An exposed β-strand edge poses a double chemical problem: its backbone amides and carbonyls need hydrogen-bond partners, while the side chains around it, some greasy and some charged, need compatible neighbours. The target here, a hydrogenase expression/synthesis HypA family protein from Clostridium, presented such an edge beside a helix. All structures and outcomes below came from computation, with nothing measured at the bench.

Target sequence: MHDTYLIDRIWAKVQEVCIENKFEKLTKLVVTVDNNSHVNKENLYDYITKYNNNLVDENIEIVVERQPIDEQTAIIKLLEGDVSDC

Starting minibinder, 91 residues: NEEEEPENSVIILFVIILTPKGVFFSFIVQISKDGVEVEIEAVKGKEEAEKVKEKVLKIGKKEKSREKIARKAQKLMDEFQKAILEILKQQ

Modelled complex:
Amino acid sequence: MHDTYLIDRIWAKVQEVCIENKFEKLTKLVVTVDNNSHVNKENLYDYITKYNNNLVDENIEIVVERQPIDEQTAIIKLLEGDVSDC
Amino acid sequence: NEEEEPENSVIILFVIILTPKGVFFSFIVQISKDGVEVEIEAVKGKEEAEKVKEKVLKIGKKEKSREKIARKAQKLMDEFQKAILEILKQQ
Repeated sequence: MHDTYLIDRIWAKVQEVCIENKFEKLTKLVVTVDNNSHVNKENLYDYITKYNNNLVDENIEIVVERQPIDEQTAIIKLLEGDVSDC
Repeated sequence: NEEEEPENSVIILFVIILTPKGVFFSFIVQISKDGVEVEIEAVKGKEEAEKVKEKVLKIGKKEKSREKIARKAQKLMDEFQKAILEILKQQ
């Protein structure tokens, strides 16, 4: 519950980047969170698939790394995906 | 067959630091069939970011494999991320 804000901000920024780069499908996402964060692979996956806008399917590769960074801080490290043919 | 890459695949590498006050730092590398692009938005660490940008662009001109470009760029960006986080701690 308390980490929903951070997950929402991560997903919002990821979607923004995907739109700017004309992604049709996001296939991999790597983020870094603090050692005490409740953000993990499972809850990020659940959030993304619940609020998905046809960008993500069940096969998305999600990696959540942990580093001694500040609370409520996230580093988005990598997106990989397929883009429009246009 | 390790040299073939999907034509429509894009790799985007980041150092985007999200804090409770918003996006604090953004360094974005886009790697596609069309080459490498770098975008920077920073109040602090801009000189370091510009040096990393030059190195990433040189890698993009020398390497033909997007996977090799991403791997080499990621090593630079991991070191850069550590430097930026250290600067932030001094605030």

In the starting model, the binder's first strand paired with that edge, and binder V10, I12, F14, L16's starting counterpart I16, and L18 made backbone hydrogen bonds to target G81, L79, K77, I76 and A74, respectively. From the binder's second helix, D78 formed a salt bridge with target K77, while Q81 and L85 rested against target I75. Each step below was made on the best design so far, and its mutations were kept only if the variant ranked higher.

Step 1 made Q30E. Judged against the starting design, the variant's predicted hold on the target was neither firmer nor looser. On the binder's second strand, glutamine and glutamate alike only grazed target N21. A salt bridge appeared elsewhere, between binder K33 and target D85, without evident benefit.

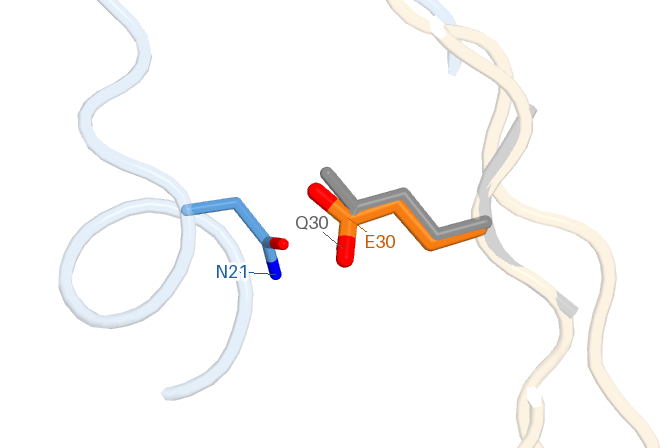
Binder mutation Q30E beside target N21, with the old side chain in gray, the new one in orange and target residues in blue. These views use one predicted model apiece and draw its polar contacts as dashes; the text goes by what most predictions agree on, which may be fewer bonds.

In step 2, the N8G mutation left predicted affinity intact. Binder N8, in the loop before the first strand, had made a backbone hydrogen bond with target V83 and a hydrogen bond to D85, whereas glycine merely brushed V83. Those bonds may have been worth little, as is common where water competes for polar groups.

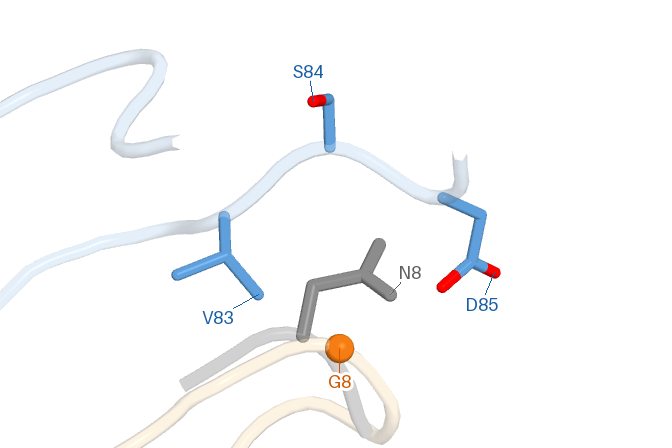
Binder mutation N8G with target V83, S84 and D85.

Step 3 tried S9V, which did not move predicted binding. Serine, early in the binder's first strand, had only slight contact with target E80, G81 and D82, and so did valine. Although valine generally suits strands, it found no hydrophobic partner on the target here.

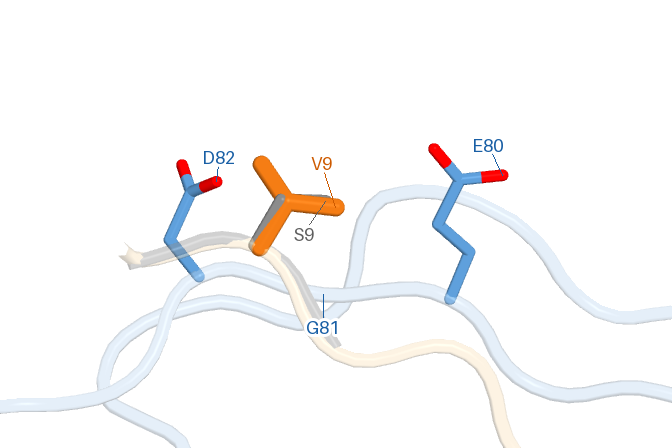
Binder mutation S9V alongside target E80, G81 and D82.

Step 4 evaluated I11V with L13K. This binder was predicted to bind as strongly as the best design so far, still the starting sequence. Both positions lay on the first strand. Valine preserved the packing of isoleucine against target E80, while lysine only skimmed target K77 and L78 where leucine had leaned on L78. That hydrophobic contact appeared dispensable.

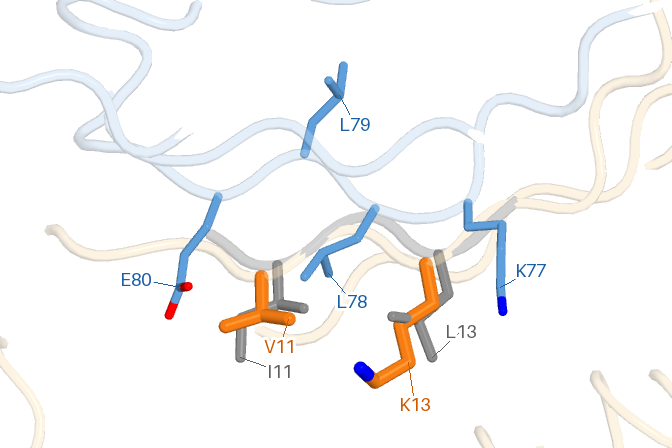
Binder mutations I11V and L13K opposite target K77, L78, L79 and E80.

Step 5 combined Q30V and E67R. Judged against the best design so far, the pair conferred improved predicted binding, and both were carried forward. Binder V30 stayed at the fringe of target N21, as glutamine had. On the second helix, E67 had lacked a stable target contact, but R67 formed a salt bridge with target E80, and binder I11 gained packing on target L78. Removing a negative charge near E80 may have helped, as may placing valine in a strand; neither mutation was tested alone.

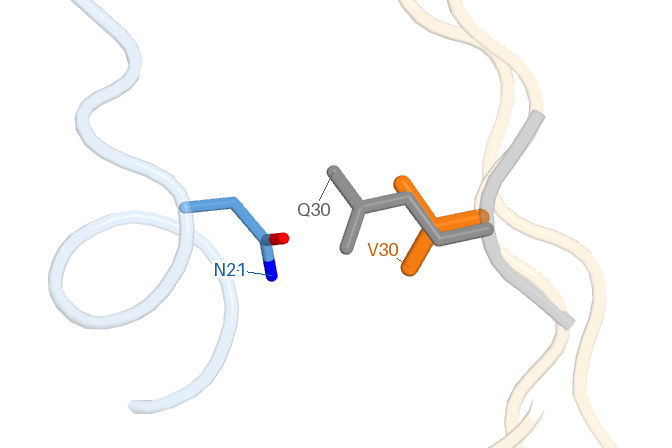
Binder mutation Q30V near target N21.

In step 6, the R67K variant looked like neither a better nor a worse binder in the predictions, so arginine stayed. Lysine kept the positive charge on the helix but lost the salt bridge to target E80. This suggested that the bridge itself did not account for the preceding gain.

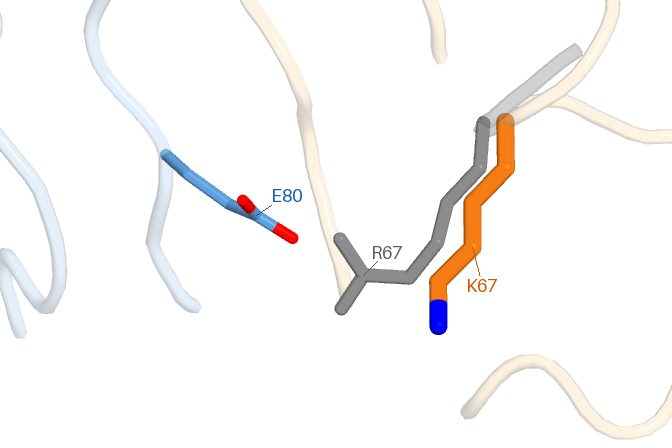
Binder mutation R67K with target E80.

Step 7 made F14L. Against the best design so far, this variant's modelled hold on the target was far firmer, and L14 was kept. In the middle of the binder's first strand, leucine met the same target residues as phenylalanine (V17, I76, K77, L78 and L79) and retained the backbone hydrogen bond with K77. Binder I11 and L13 actually lost their packing on target L78. The contacts did not explain so large a gain, though a smaller, more flexible aliphatic group may have fitted between the target's helix and strand more comfortably than a ring.

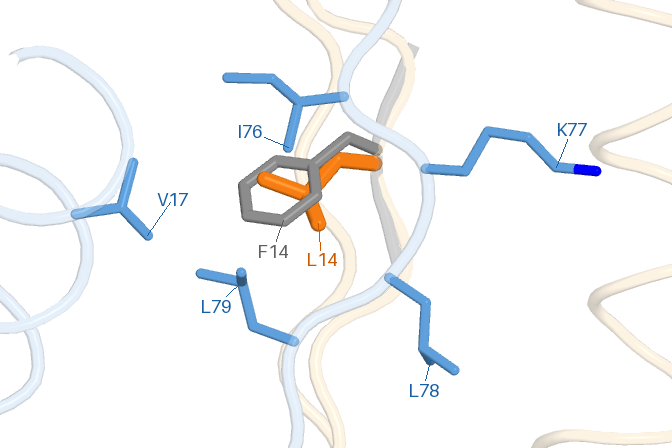
Binder mutation F14L among target V17, I76, K77, L78 and L79.

In step 8, the G22Y and Q81W mutations compromised predicted affinity. Binder G22, in a loop, had lightly touched target R9, and tyrosine found no lasting contact. On the second helix, W81 extended beyond glutamine's partner, target I75, to Q67 and I69. Binder L18 also traded target K13 for R9, and binder L85 gained target I69. The wider footprint did not pay, but the cost could have come from either the bulky indole or the loss of a flexible loop glycine.

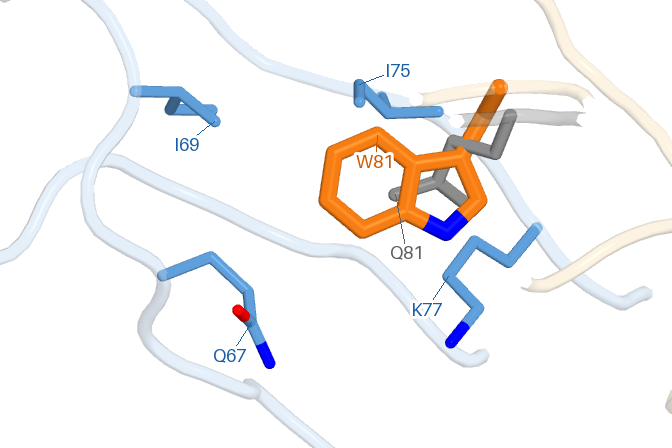
Binder mutation Q81W with target Q67, I69, I75 and K77.

Step 9 tried K44E and K53A, which left computed binding where it was. Binder position 44, in a loop, and position 53, in the first helix, had no persistent contact with the target before or after. Making the binder more negative at these sites seemed to matter little.

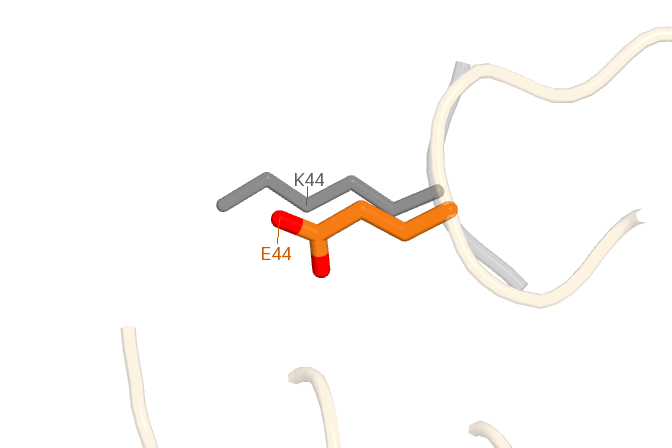
Binder mutation K44E, with no target residue near enough to be drawn.

Step 10 evaluated I12F with I28L. This binder was expected to bind more weakly than the best design so far. On the first strand, I12 had nestled against target N21 and F23; phenylalanine added V17 and L79 and kept the backbone bond. On the second strand, the faint contact of position 28 shifted from target V17 to N21. Binder L13 and Q74 gained target L78 and K77, respectively, but binder L14 lost V17. The ring may have crowded its neighbour, although I28L could have shared the blame.

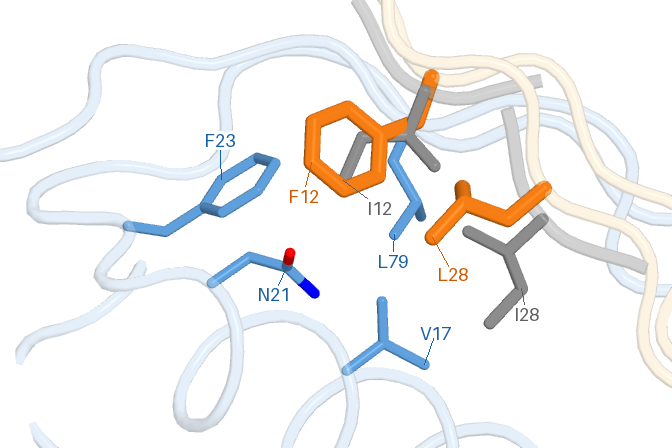
Binder mutations I12F and I28L beside target V17, N21, F23 and L79.

Step 11 paired L14H with L85R. Judged against the best design so far, they conferred greatly diminished predicted binding. Histidine kept the strand pairing and added a hydrogen bond to the backbone of target I76, but lost leucine's packing on V17, K77 and L78. On the binder's second helix, R85 lay against target I69 where leucine had covered I75. Each mutation put a polar group on a hydrophobic surface, so either could have carried a desolvation penalty.

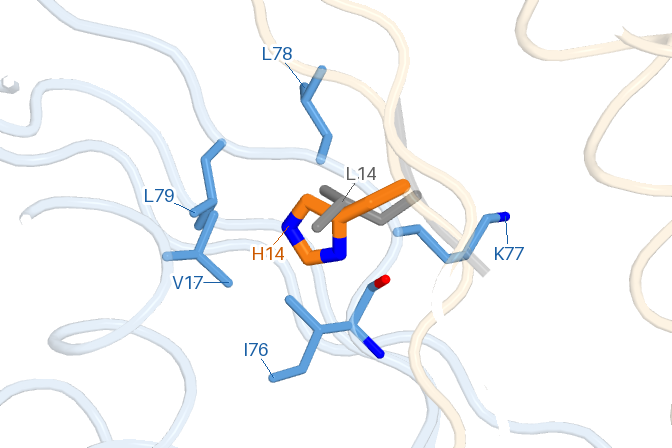
Binder mutation L14H among target V17, I76, K77, L78 and L79.

In step 12, the variant with I17S and R67T looked like a far worse binder in the model. On the first strand, isoleucine had skirted target T73, A74 and I75, and serine reached only A74 and I75, just as lightly. Threonine gave up the salt bridge to target E80, and binder I16 lost its packing on target I76. Since R67K had shed that bridge harmlessly, a strand loosened by serine was a plausible cause. Threonine also removed the positive charge, however, so the two effects remained entangled.

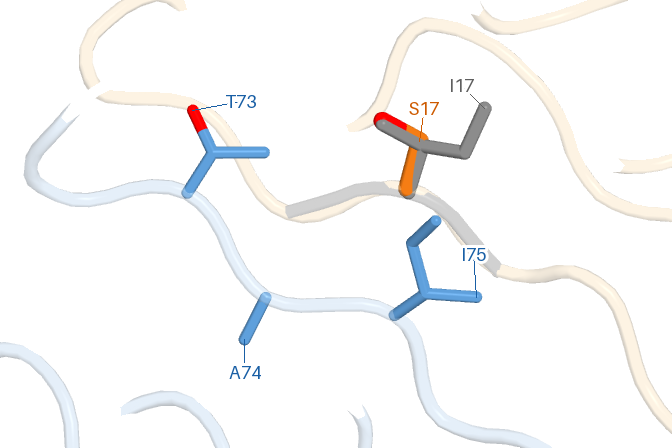
Binder mutation I17S opposite target T73, A74 and I75.

Step 13 made S9N. The variant's computed hold on the target was no firmer or looser than that of the best design so far. Where serine had hardly met target G81 and D82, asparagine hydrogen-bonded to E80, D82 and the backbone of G81, and packed against E80. Binder L13 also regained target L78. The new polar bonds probably did little more than replace bonds to water.

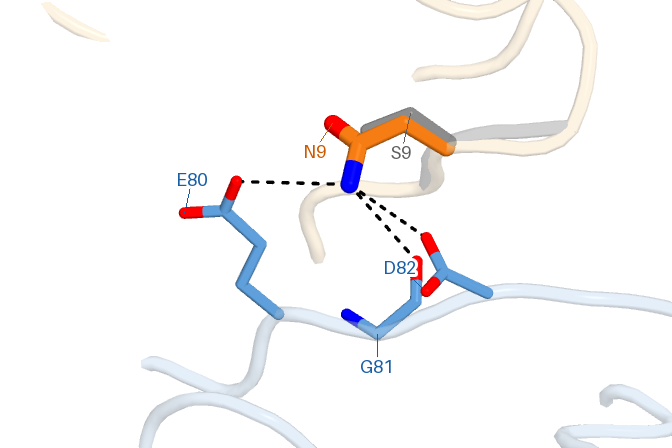
Binder mutation S9N alongside target E80, G81 and D82.

In step 14, the I12Y and P20N mutations severely compromised predicted affinity. Tyrosine kept isoleucine's contacts, added packing on target V17 and L79, and hydrogen-bonded to target N21. In the loop after the first strand, asparagine retained proline's contact with target Q72 and added hydrogen bonds to Q72 and Y5. As with I12F, binder L13 gained target L78 while binder L14 lost V17, again hinting at crowding by a ring. Losing proline's rigidity might also have been costly.

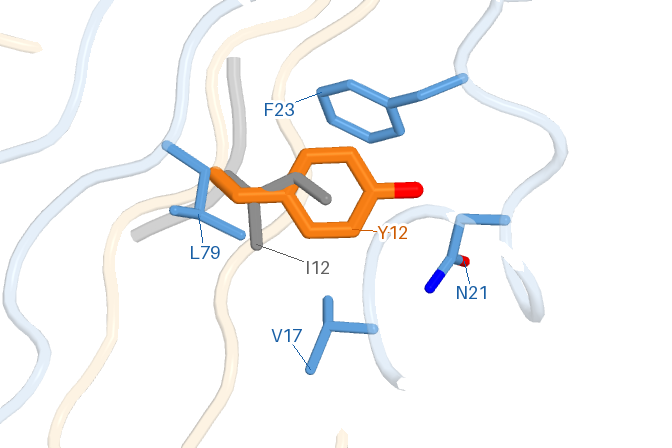
Binder mutation I12Y beside target V17, N21, F23 and L79.

Step 15 tried I16L with V43E, which improved predicted binding, and both were carried forward. Like isoleucine, L16 on the first strand lay against target K13 and I76 and bonded to the backbone of I76. Loop position 43 had no stable target contact in either form. Around them, binder I17, L18 and L85 gained packing on target I75, R9 and I69, respectively, while binder L14 lost V17 and L18 lost I76. Leucine may have let the strand settle differently, but a contribution from V43E could not be excluded.

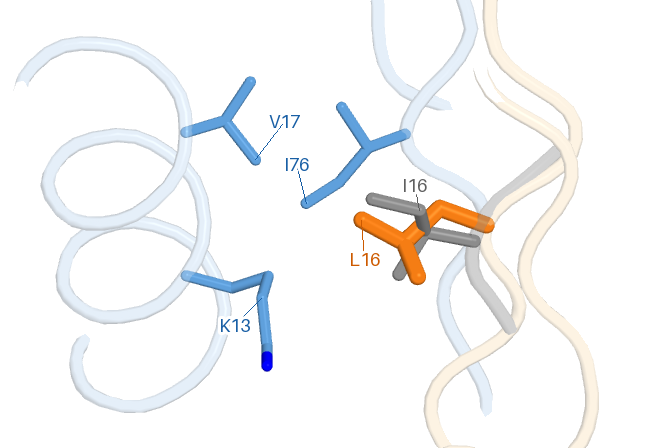
Binder mutation I16L with target K13, V17 and I76.

Step 16 evaluated N8G with F80L. This binder was predicted to bind as strongly as the best design so far. Glycine kept the loop's backbone hydrogen bond with target V83 but lost asparagine's packing there. Binder position 80, on the second helix, did not steadily engage the target with either side chain. As in step 2, the N8 side chain seemed unnecessary.

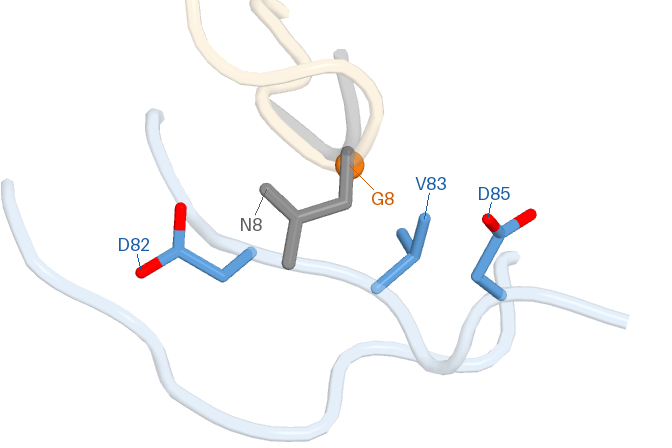
Binder mutation N8G with target D82, V83 and D85.

Step 17 made V10W, which conferred diminished predicted binding relative to the best design so far. Valine, on the first strand, had sat against target F23 and V83. Tryptophan kept those partners, spread over target L26 and L79 through D82, and hydrogen-bonded to the backbones of G81 and D82. Meanwhile, binder I12 exchanged its packing on target N21 for L79. The indole may have won its extra contacts by disturbing an already snug fit.

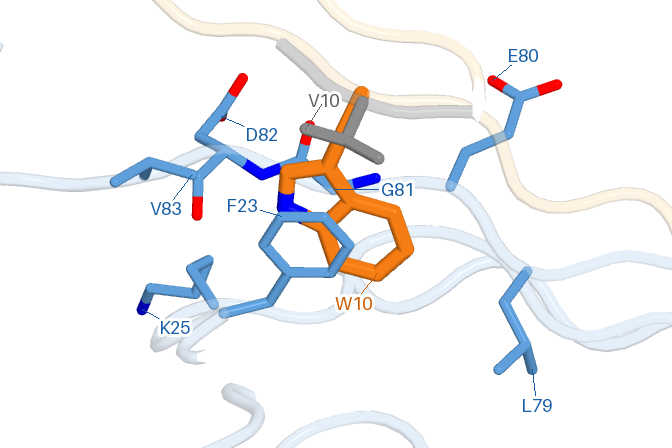
Binder mutation V10W among target F23, K25 and L79 through V83.

In step 18, the I17F variant looked like a worse binder than the best design so far in the predictions. Both side chains reached from the first strand to target I75, but with phenylalanine present, binder L85 lost its own contact with I75. A new contact between binder V23 and target K13 did not compensate. The ring possibly took up space that the binder's second helix needed.

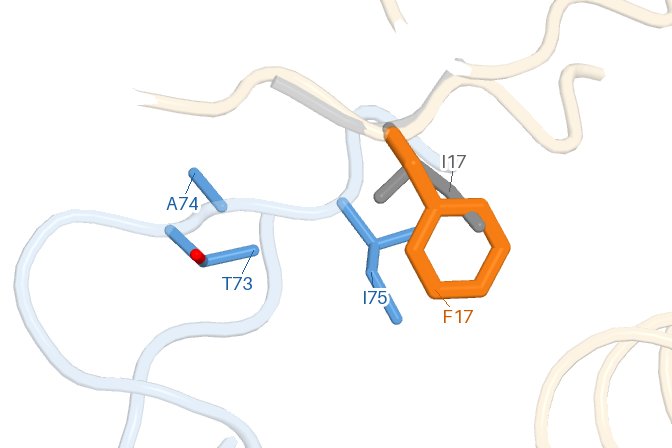
Binder mutation I17F opposite target T73, A74 and I75.

The best design overall was the variant from step 15, carrying F14L, I16L, Q30V, V43E and E67R. It ranked far above the start in predicted binding, and its interface was modelled with confidence, although binder E39 sat near the like charge of target E20.

Final sequence: NEEEEPENSVIILLVLILTPKGVFFSFIVVISKDGVEVEIEAEKGKEEAEKVKEKVLKIGKKEKSRRKIARKAQKLMDEFQKAILEILKQQ

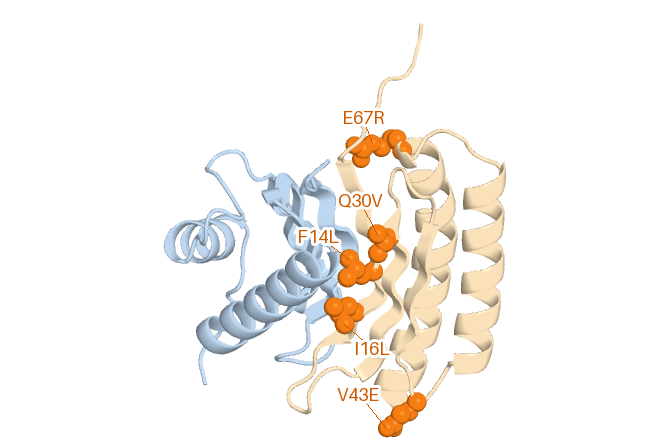
The whole final complex, with the target in pale blue, the binder in pale orange and the side chains that differ from the start as orange spheres.

For this target, the predictions favored a binder strand paired along target A74 to G81, with medium-sized aliphatic side chains at binder positions 10, 12, 14, 16 and 18. The clearest preferences were leucine over phenylalanine at 14, valine over tryptophan at 10 and, on the strand's other face, isoleucine over phenylalanine at 17. Support for I12, L16 and the loop's P20 came only from paired mutations. The binder's second helix completed the favored interface, with Q81 and L85 covering target I75, acidic D78 meeting target K77, and a basic residue at 67, where arginine and lysine served equally.

The predictions disfavored variants with aromatic rings along the pairing strand, even when contacts multiplied, as well as the paired changes that put polar residues at binder positions 14, 17 or 85 or tryptophan at 81. Hydrogen bonds gained or lost at binder positions 8 and 9 made no appreciable difference. What they rewarded was an intact backbone pairing lined with compact hydrophobic side chains.